The starting design is a 126-residue nanobody that sits against a mostly helical face of its target, a ribosome hibernation-promoting factor of the HPF/YfiA family from Betaproteobacteria.

Starting design: EVQLVESGGGLVQAGDSLRLSCTASGRSISHLHVAWFRQAPGKEREFVSVIRAPRGTTDYADSVRGRFSISADSAKNTVYLQMNSLKPEDTAVYYCAVLRRYVDDLDEIREEVKHWGQGTQVTVSS

Target: MMQLDIQTNGFSITEGIRHYTTQRMQFALDRNDGQIIHARVSLADINGPRGGIDKRCQINLALVGQNNIVIEDTEADLYVAIDRASGRCERTLVRRLERLRQHSHDSATIKLADEE

Here is the predicted structure of the unmutated complex.
């Protein structure tokens, strides 16, 4: 279970938003949660009551032995912002972990990779 | 971990209707974007339809628009594909898929599949 902190700026979080955010973060990151020290999700309504493309989701992952991953997405719909940010976060994390596996394999004294 | 099981495939005649089911386990479909793909013999998997969380917005490939309808039942954790006015060209293995993230560009959807089901055969005879 990764440690997940959800913060809002400019509005009160609802149970619906909290639950959706939690589920999307777990869906995106649970396979790799051993690599994550904590995750912070910051949700903001940038333009306030006028609407527009103004809902921001920023995700900061603190990783074991690596620099943080920071992803930001801004959309007209907060749920879309959460969803897209969490998915990009997963892709970024997976690509970073794959590069680390390649470097360790290329250093070549360790046969850690599974045959399949 | 999400697992997907398709059902409802079979042999039908042109003009008939058929409803496919995709039952998910491990996570609620109310937080997932679920798509149907199909693969005819000798062809690549192609996008058919998608339903997106949380509001249930839908989209369709042009070849099935107006004939196919995608829907969800959260209580049964199941996504349905209602296929009407079936044609021999609809013959394929149909796959349920869960997407990694929200995708509005249909050309990108296959690249964003995180989990595939096992598939169910649909055969439409003349």
């Amino acid at each position: 279970m990764m440690q997940l902190d959800i913060q809002t700026n400019g509005f009160s979080i609802t149970e619906g938003i909290r639950h959706y955010t939690t589920q999307r973060m777990q869906f995106a990151l649970d396979r790799n949660d051993g690599q994550i020290i904590h995750a912070r999700v910051s949700l903001a309504d940038i333009n306030g009551p006028r609407g527009g493309i103004d809902k921001r989701c920023q995700i900061n992952l603190a990783l074991v032995g690596q620099n943080n991953i920071v992803i930001e997405d801004t959309e007209a719909d907060l749920y879309v912002a959460i969803d897209r940010a969490s998915g990009r976060c997963e892709r970024t994390l997976v690509r970073r972990l794959e590069r680390l596996r390649q470097h360790s394999h290329d250093s070549a004294t360790i046969k850690l990779a599974d045959e399949e | 971990e999400v697992q997907l099981v398709e059902s409802g495939g079979g042999l039908v005649q042109a003009g008939d209707s058929l409803r496919l089911s995709c039952t998910a386990s491990g996570r609620s479909i109310s937080h997932l974007h679920v798509a149907w793909f199909r693969q005819a013999p000798g062809k690549e998997r192609e996008f058919v339809s998608v339903i997106r969380a949380p509001r249930g917005t839908t989209d369709y490939a042009d070849s099935v628009r107006g004939r196919f309808s995608i829907s969800a039942d959260s209580a049964k954790n199941t996504v349905y594909l209602q296929m009407n006015s079936l044609k021999p060209e609809d013959t394929a293995v149909y796959y349920c898929a869960v997407l990694r993230r929200y995708v509005d560009d249909l050309d990108e959807i296959r690249e964003e599949v995180k989990h595939w089901g096992q598939g169910t055969q649909v055969t439409v005879s003349s």

All structures and outcomes here come from computation, not from experiment. Numbering runs sequentially along each chain and follows no antibody scheme.

The binder's Val2, Arg27, Leu32, Val98 and Lys114 gather around target Phe27. Its His31 in CDR1 and Pro54 in CDR2 meet target Tyr20, while His33 and the CDR3 residue Tyr102 hydrogen-bond to target Asp83. Salt bridges join binder Arg27 to target Asp30, and likewise Arg55 to Asp77, Arg100 and Lys114 to Glu90, Asp104 to Arg84, and Glu112 to Arg91.

Each trial edits the best binder so far, called the reference, and is compared with it.

## Trial 1: positions 31 and 102

What's the verdict on histidine 31 to phenylalanine with tyrosine 102 to histidine?

Prediction: Favourable, with improved binding. Phe31 keeps the old contacts with target His19, Tyr20 and Gln23, and its less polar ring may suit that patch better. His102 still lies against target Val80, Asp83 and Arg84, with its backbone hydrogen bond moving from Asp83 to Arg84. Neither edit can be credited alone, and both enter the reference.

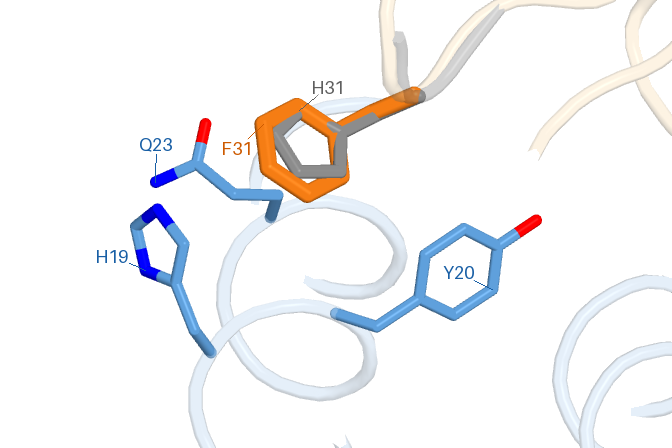
Histidine 31 to phenylalanine, with the old side chain in gray, the new one in orange, and target His19, Tyr20 and Gln23 in blue. Only one of the repeated predictions is pictured each time, with dashes for its possible hydrogen bonds; the discussion ignores those that don't recur across predictions.

## Trial 2: positions 31 and 102

Is the variant with phenylalanine 31 to asparagine and histidine 102 to arginine expected to keep, gain or lose binding?

Prediction: Likely to lose much of its binding. The variant cannot be placed reliably, so its contacts are unknown. Plausibly, asparagine is too small and polar to replace a ring beside target Tyr20, and arginine is repelled by target Arg84. The reference stands.

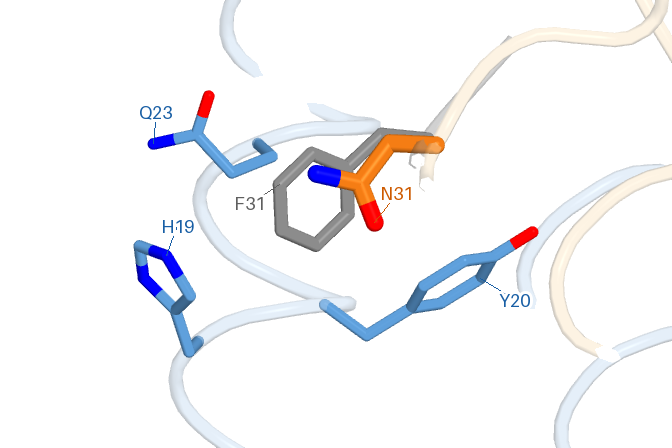
Phenylalanine 31 to asparagine, laid onto the reference pose beside target His19, Tyr20 and Gln23.

## Trial 3: positions 27 and 100

How would arginine 27 to lysine and arginine 100 to glycine change the interaction with the target?

Prediction: They would weaken it greatly. Lys27 only grazes the target, losing arginine's salt bridge to target Asp30 and its contact with Phe27. Gly100 keeps the backbone hydrogen bond to target Arg24 but has no side chain to pair with Glu90. The missing salt bridges probably matter, and both edits are dropped.

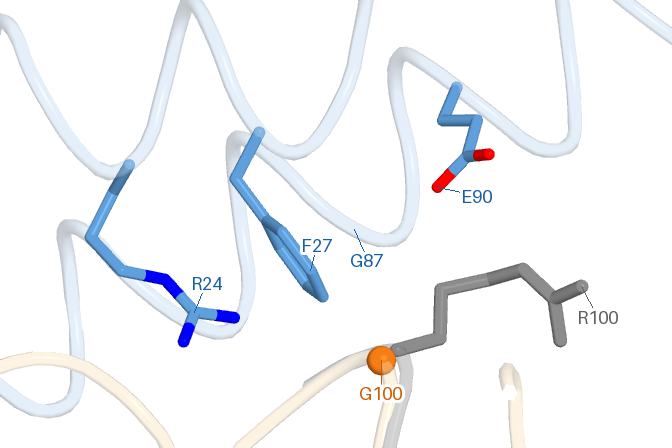
Arginine 100 to glycine, with target Arg24, Phe27, Gly87 and Glu90.

## Trial 4: positions 55 and 101

What's the verdict on arginine 55 to lysine with arginine 101 to tyrosine?

Prediction: Favourable, as binding improves. Lys55 preserves the salt bridge to target Asp77. Where Arg101 puts a positive charge near target Arg84, Tyr101 rests against that residue and its neighbour Asp83. Relief of repulsion is a reasonable explanation, though the edits are not tested separately. Both carry forward.

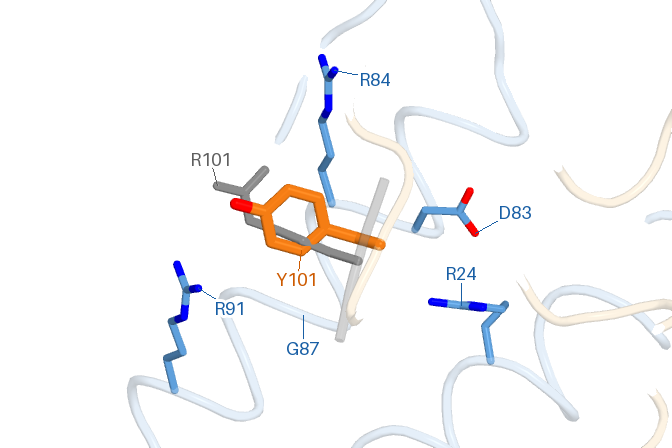
Arginine 101 to tyrosine, near target Asp83, Arg84 and Gly87.

## Trial 5: positions 32, 53 and 99

Should we expect leucine 32 to valine, alanine 53 to valine and leucine 99 to glycine to keep, gain or lose binding?

Prediction: Likely to lose it heavily. No dependable pose emerges. In the reference, Leu32 presses on target Phe27 and Leu99 brushes it, while Ala53 skims target Tyr20. Shrinking both leucines may strip hydrophobic cover from Phe27, and glycine may loosen CDR3. None is kept.

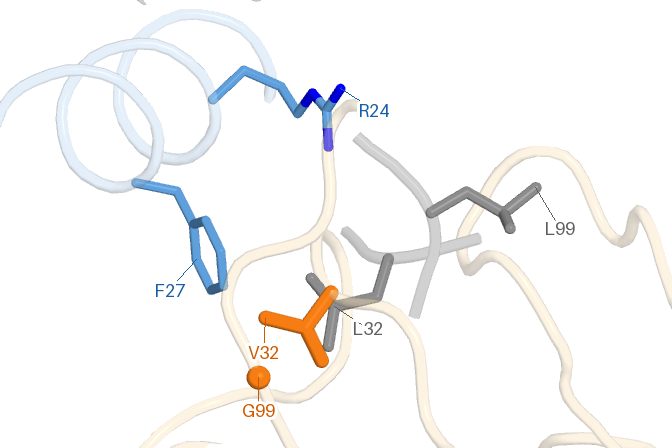
Leucine 32 to valine and leucine 99 to glycine, with target Arg24 and Phe27.

## Trial 6: positions 31, 102 and 114

How would phenylalanine 31 to asparagine, histidine 102 to arginine and lysine 114 to tyrosine change the interaction?

Prediction: They would weaken it severely. As in trial 2, which shares the first two edits, the binder's placement is uncertain. Tyrosine offers no rescue, and it removes the charge that Lys114 pairs with target Glu90. The reference is unchanged.

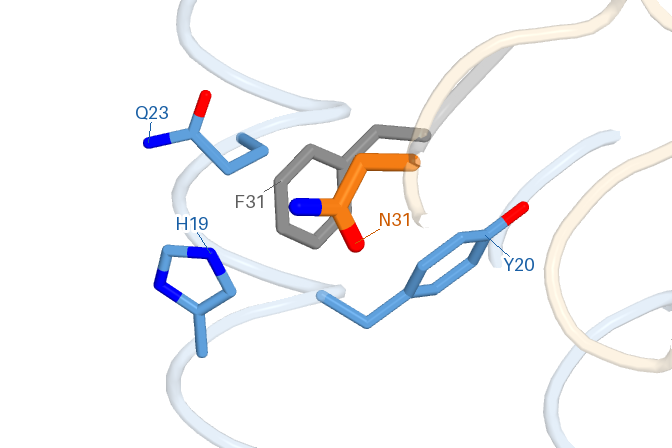
Phenylalanine 31 to asparagine, with target His19, Tyr20 and Gln23.

## Trial 7: positions 98 and 101

What's the verdict on valine 98 to phenylalanine with tyrosine 101 to tryptophan?

Prediction: Unfavourable, with much weaker binding. Phe98 still meets target Phe27, and Trp101 adds target Gly87 to tyrosine's contacts, but binder Glu112 loses its salt bridge to target Arg91. The larger rings may disturb the fit, although the contacts do not fully explain so large a loss. Both edits are discarded.

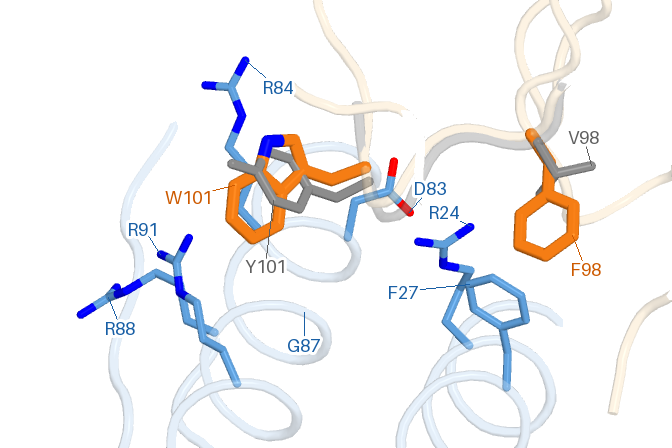
Tyrosine 101 to tryptophan and valine 98 to phenylalanine, among target Phe27, Asp83, Arg84, Gly87 and Arg91.

## Trial 8: positions 53 and 101

Is the variant with alanine 53 to serine and tyrosine 101 to isoleucine expected to keep, gain or lose binding?

Prediction: Likely to keep it. Ser53, like alanine, just skims target Tyr20. Ile101 holds on to target Arg84 but leaves Asp83, which binder His33 now leans against. An aromatic ring at 101 therefore seems dispensable. With no clear gain, the reference stays.

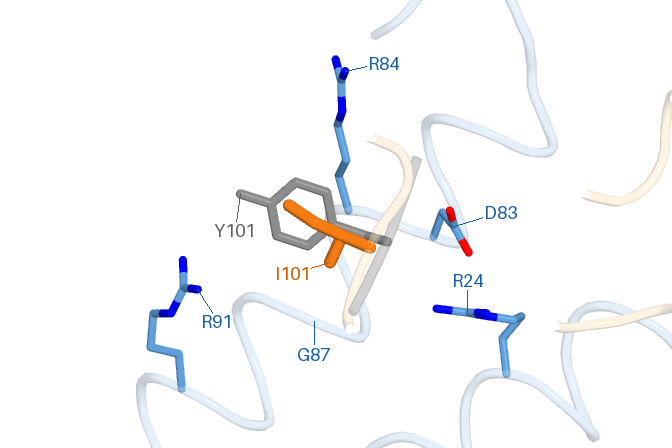
Tyrosine 101 to isoleucine, near target Asp83 and Arg84.

## Trial 9: positions 27 and 114

How would arginine 27 to lysine and lysine 114 to arginine change the interaction?

Prediction: They would weaken it. Lys27 hydrogen-bonds to target Gln23 but again fails to pair with Asp30. Arg114 retains lysine's bonds to target Phe27 and Glu90, yet brings its charge near target Arg31. Both edits conserve charge, which suggests that reach and shape matter too. Neither is adopted.

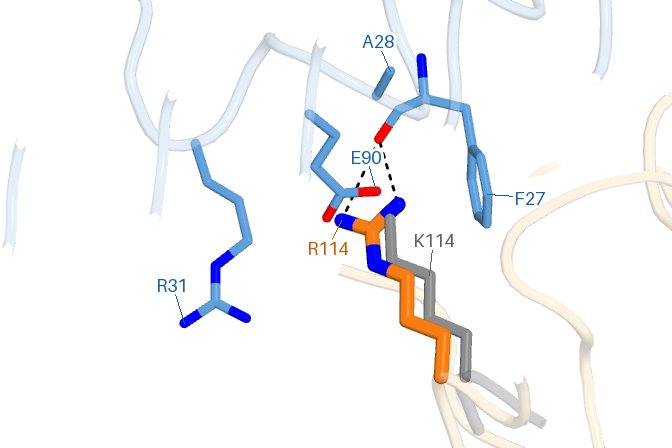
Lysine 114 to arginine, with target Phe27, Ala28, Arg31 and Glu90.

## Trial 10: positions 98 and 99

What's the verdict on valine 98 to threonine with leucine 99 to asparagine?

Prediction: Unfavourable, with far weaker binding. Val98 sits against target Phe27 and Leu99 lightly touches it, whereas neither replacement keeps a lasting contact with the target. Threonine is about valine's size, so added polarity beside the ring is a likely cause. The reference holds.

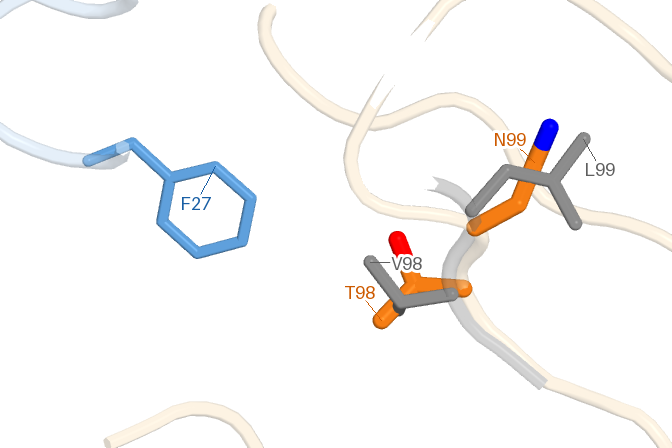
Valine 98 to threonine and leucine 99 to asparagine, beside target Phe27.

## Trial 11: positions 33, 102 and 112

Would histidine 33 to aspartate, histidine 102 to tyrosine and glutamate 112 to aspartate keep, gain or lose binding?

Prediction: Likely to lose a great deal. Asp33 replaces a hydrogen bond to target Asp83 with a negative charge facing another. Asp112 still pairs with target Arg91, and Tyr102 recovers its starting contacts, so repulsion at 33 is the leading suspect, though unproven. All three edits are set aside.

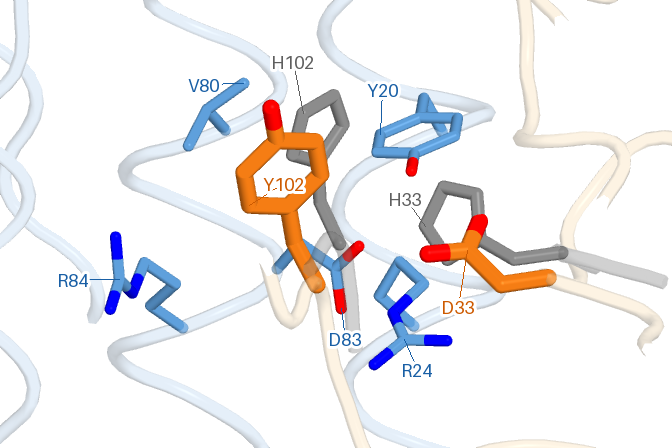
Histidine 102 to tyrosine and histidine 33 to aspartate, near target Val80, Asp83 and Arg84.

## Trial 12: positions 29 and 101

How would isoleucine 29 to valine and tyrosine 101 to glycine change the interaction?

Prediction: They likely wouldn't change it. Position 29 has no stable target contact either way. Gly101 gives up tyrosine's packing, but binder His33, Ala53 and Arg100 settle against target Asp83, Tyr20 and Glu90 respectively, perhaps compensating. This fits the idea that removing a charge matters more in trial 4 than adding a ring. The reference remains.

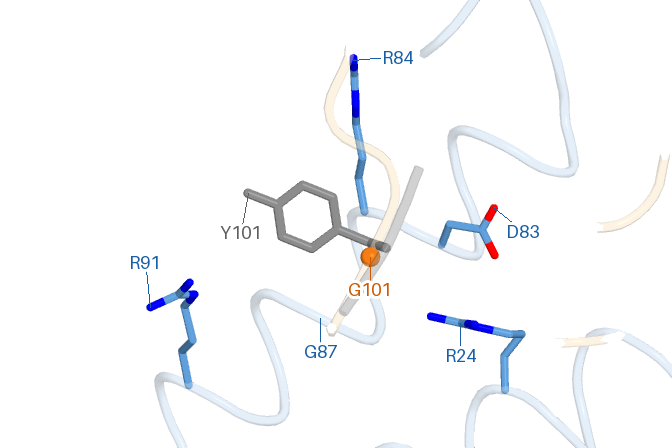
Tyrosine 101 to glycine, near target Arg24, Asp83 and Arg84.

## Trial 13: positions 31 and 114

What's the verdict on phenylalanine 31 to tyrosine with lysine 114 to histidine?

Prediction: Unfavourable, with weaker binding. Tyr31 gains a hydrogen bond to target Gln23 but leaves His19. His114 still touches target Phe27, without lysine's hydrogen bond to its backbone or the salt bridge to Glu90, and binder Val2 also slips off Phe27. These losses appear to outweigh the new bond, and neither edit is retained.

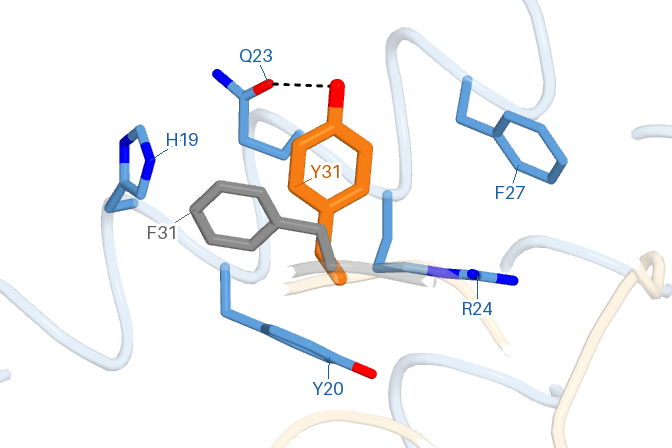
Phenylalanine 31 to tyrosine, with target His19, Tyr20, Gln23 and Arg24.

## Trial 14: positions 27, 31 and 53

Should arginine 27 to tyrosine, phenylalanine 31 to glycine and alanine 53 to proline keep, gain or lose binding?

Prediction: Likely to lose it by a wide margin. Tyr27 offers target Asp30 a hydrogen bond in place of a salt bridge. Gly31 retains the backbone bond to target Arg24 but abandons His19, Tyr20 and Gln23. Pro53 makes fuller contact with target Tyr20 than alanine does, apparently without making up the difference. The reference stands.

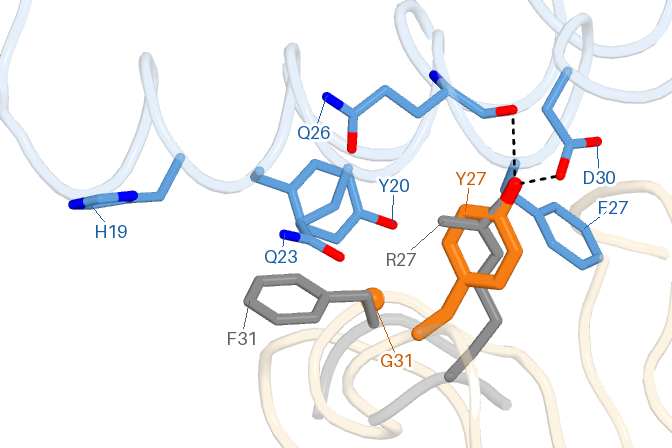
Arginine 27 to tyrosine and phenylalanine 31 to glycine, with target His19, Tyr20, Gln23, Phe27 and Asp30.

## Trial 15: positions 53 and 101

How would alanine 53 to leucine and tyrosine 101 to arginine change the interaction?

Prediction: They would weaken it sharply. Arg101 keeps tyrosine's packing but restores the positive charge beside target Arg84. Leu53 loses alanine's light touch on target Tyr20, and binder Pro54 parts from target Tyr79, hinting that the bulk shifts CDR2. Either edit could be responsible, and both are dropped.

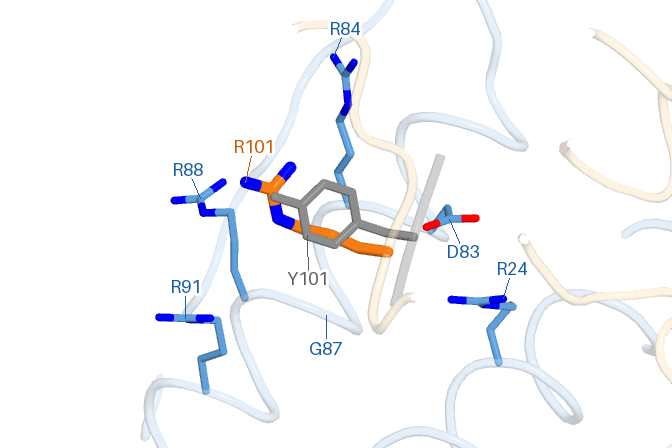
Tyrosine 101 to arginine, near target Asp83, Arg84 and Arg88.

## Trial 16: positions 55, 101 and 102

What's the verdict on lysine 55 to arginine, tyrosine 101 to methionine and histidine 102 to tyrosine?

Prediction: Favourable, with stronger binding. Arg55 maintains the salt bridge to target Asp77. Met101 reaches beyond target Asp83 and Arg84 to Gly87 and Arg88, and Tyr102 makes backbone hydrogen bonds to both Asp83 and Arg84. A flexible, uncharged chain at 101 may follow this helix well, helping to offset binder Asp104's lost salt bridge to target Arg84. The three edits enter the reference together.

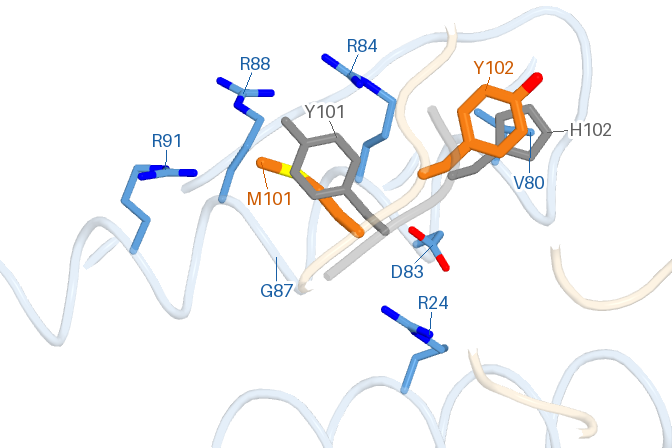
Tyrosine 101 to methionine and histidine 102 to tyrosine, with target Val80, Asp83, Arg84, Gly87 and Arg88.

## Trial 17: positions 54, 99 and 102

Are proline 54 to glutamate, leucine 99 to glutamate and tyrosine 102 to phenylalanine expected to keep, gain or lose binding?

Prediction: Likely to lose much of it. Glu54 stays on target Tyr20 but leaves Tyr79. Glu99, like leucine, only brushes target Arg24 and Phe27. Phe102 keeps its backbone bonds while its packing shifts from target Asp83 to Arg84. These modest changes leave the large loss partly unexplained, though charges beside aromatic surfaces may be costly. None carries forward.

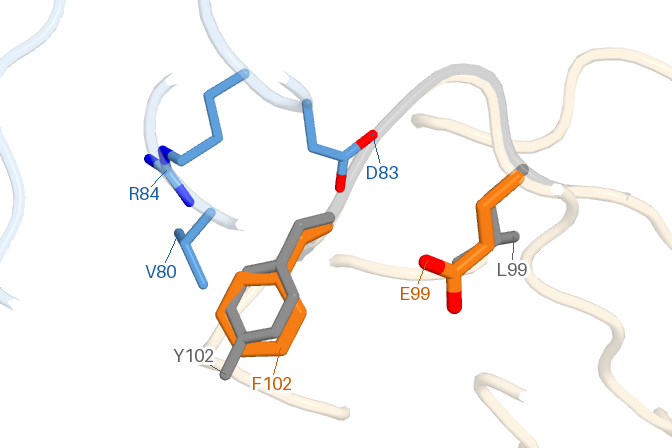
Tyrosine 102 to phenylalanine and leucine 99 to glutamate, with target Val80, Asp83 and Arg84.

## Trial 18: positions 27 and 53

How would arginine 27 to tryptophan and alanine 53 to isoleucine change the interaction?

Prediction: They would weaken it. Trp27 covers target Gln26, Phe27 and Asp30 but cannot form arginine's salt bridge, and Ile53 still only skims target Tyr20. Binder Val2 loses target Phe27. New hydrogen bonds from binder Glu1 and His115 to target Asp30 and Arg31 seem too little to compensate, and the reference stays.

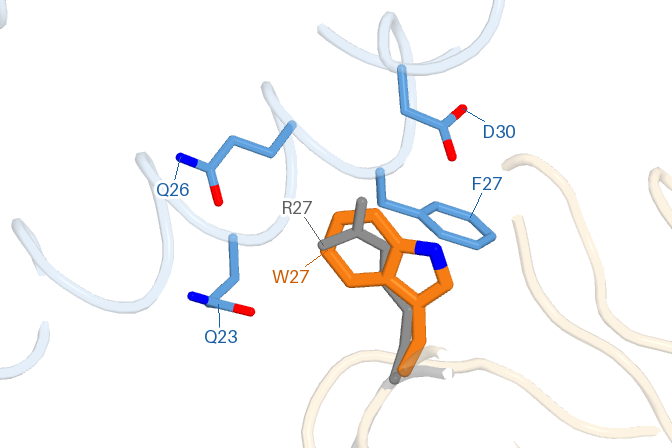
Arginine 27 to tryptophan, with target Gln23, Gln26, Phe27 and Asp30.

## What this target wants

The best design comes from trial 16 and is predicted to bind far better than the start. Its net edits are histidine 31 to phenylalanine and arginine 101 to methionine, since positions 55 and 102 return to their original residues.

Final design: EVQLVESGGGLVQAGDSLRLSCTASGRSISFLHVAWFRQAPGKEREFVSVIRAPRGTTDYADSVRGRFSISADSAKNTVYLQMNSLKPEDTAVYYCAVLRMYVDDLDEIREEVKHWGQGTQVTVSS

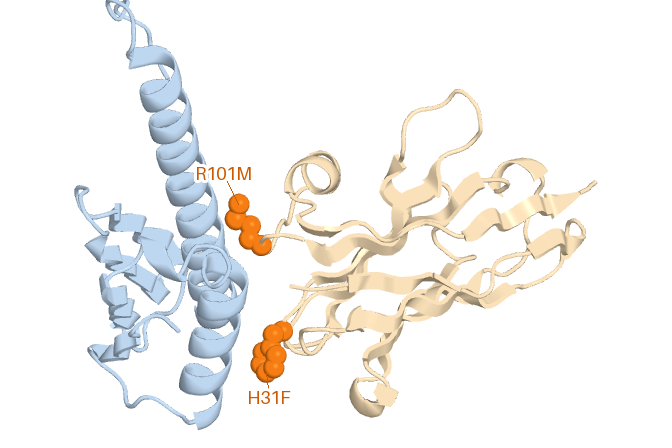
The final complex, with the target in pale blue, the binder in pale orange and the side chains that differ from the start as orange spheres.

Because edits always come in groups, the preferences of single positions are inferred. The predictions favour hydrophobic cover for the target's aromatic residues: binder Val2, Leu32 and Val98 around target Phe27, with Leu99 nearby, and binder Phe31 and Pro54 against target Tyr20. They also favour well-placed charges, with binder Arg27 at target Asp30, and likewise Arg100 and Lys114 at Glu90, Glu112 at Arg91, and arginine or lysine 55 at Asp77.

Along the target helix bearing Asp83 and Arg84, they favour a binder with hydrogen-bonding His33, tyrosine or histidine at 102, and an uncharged residue at 101, where the best design has methionine. They disfavour a negative charge at 33, arginine at 101 or 102, loss of the ring at 31, polar residues at 98 and 99, and extra bulk at 53 or 98. Even swapping arginine and lysine at 27 and 114 is predicted to cost binding.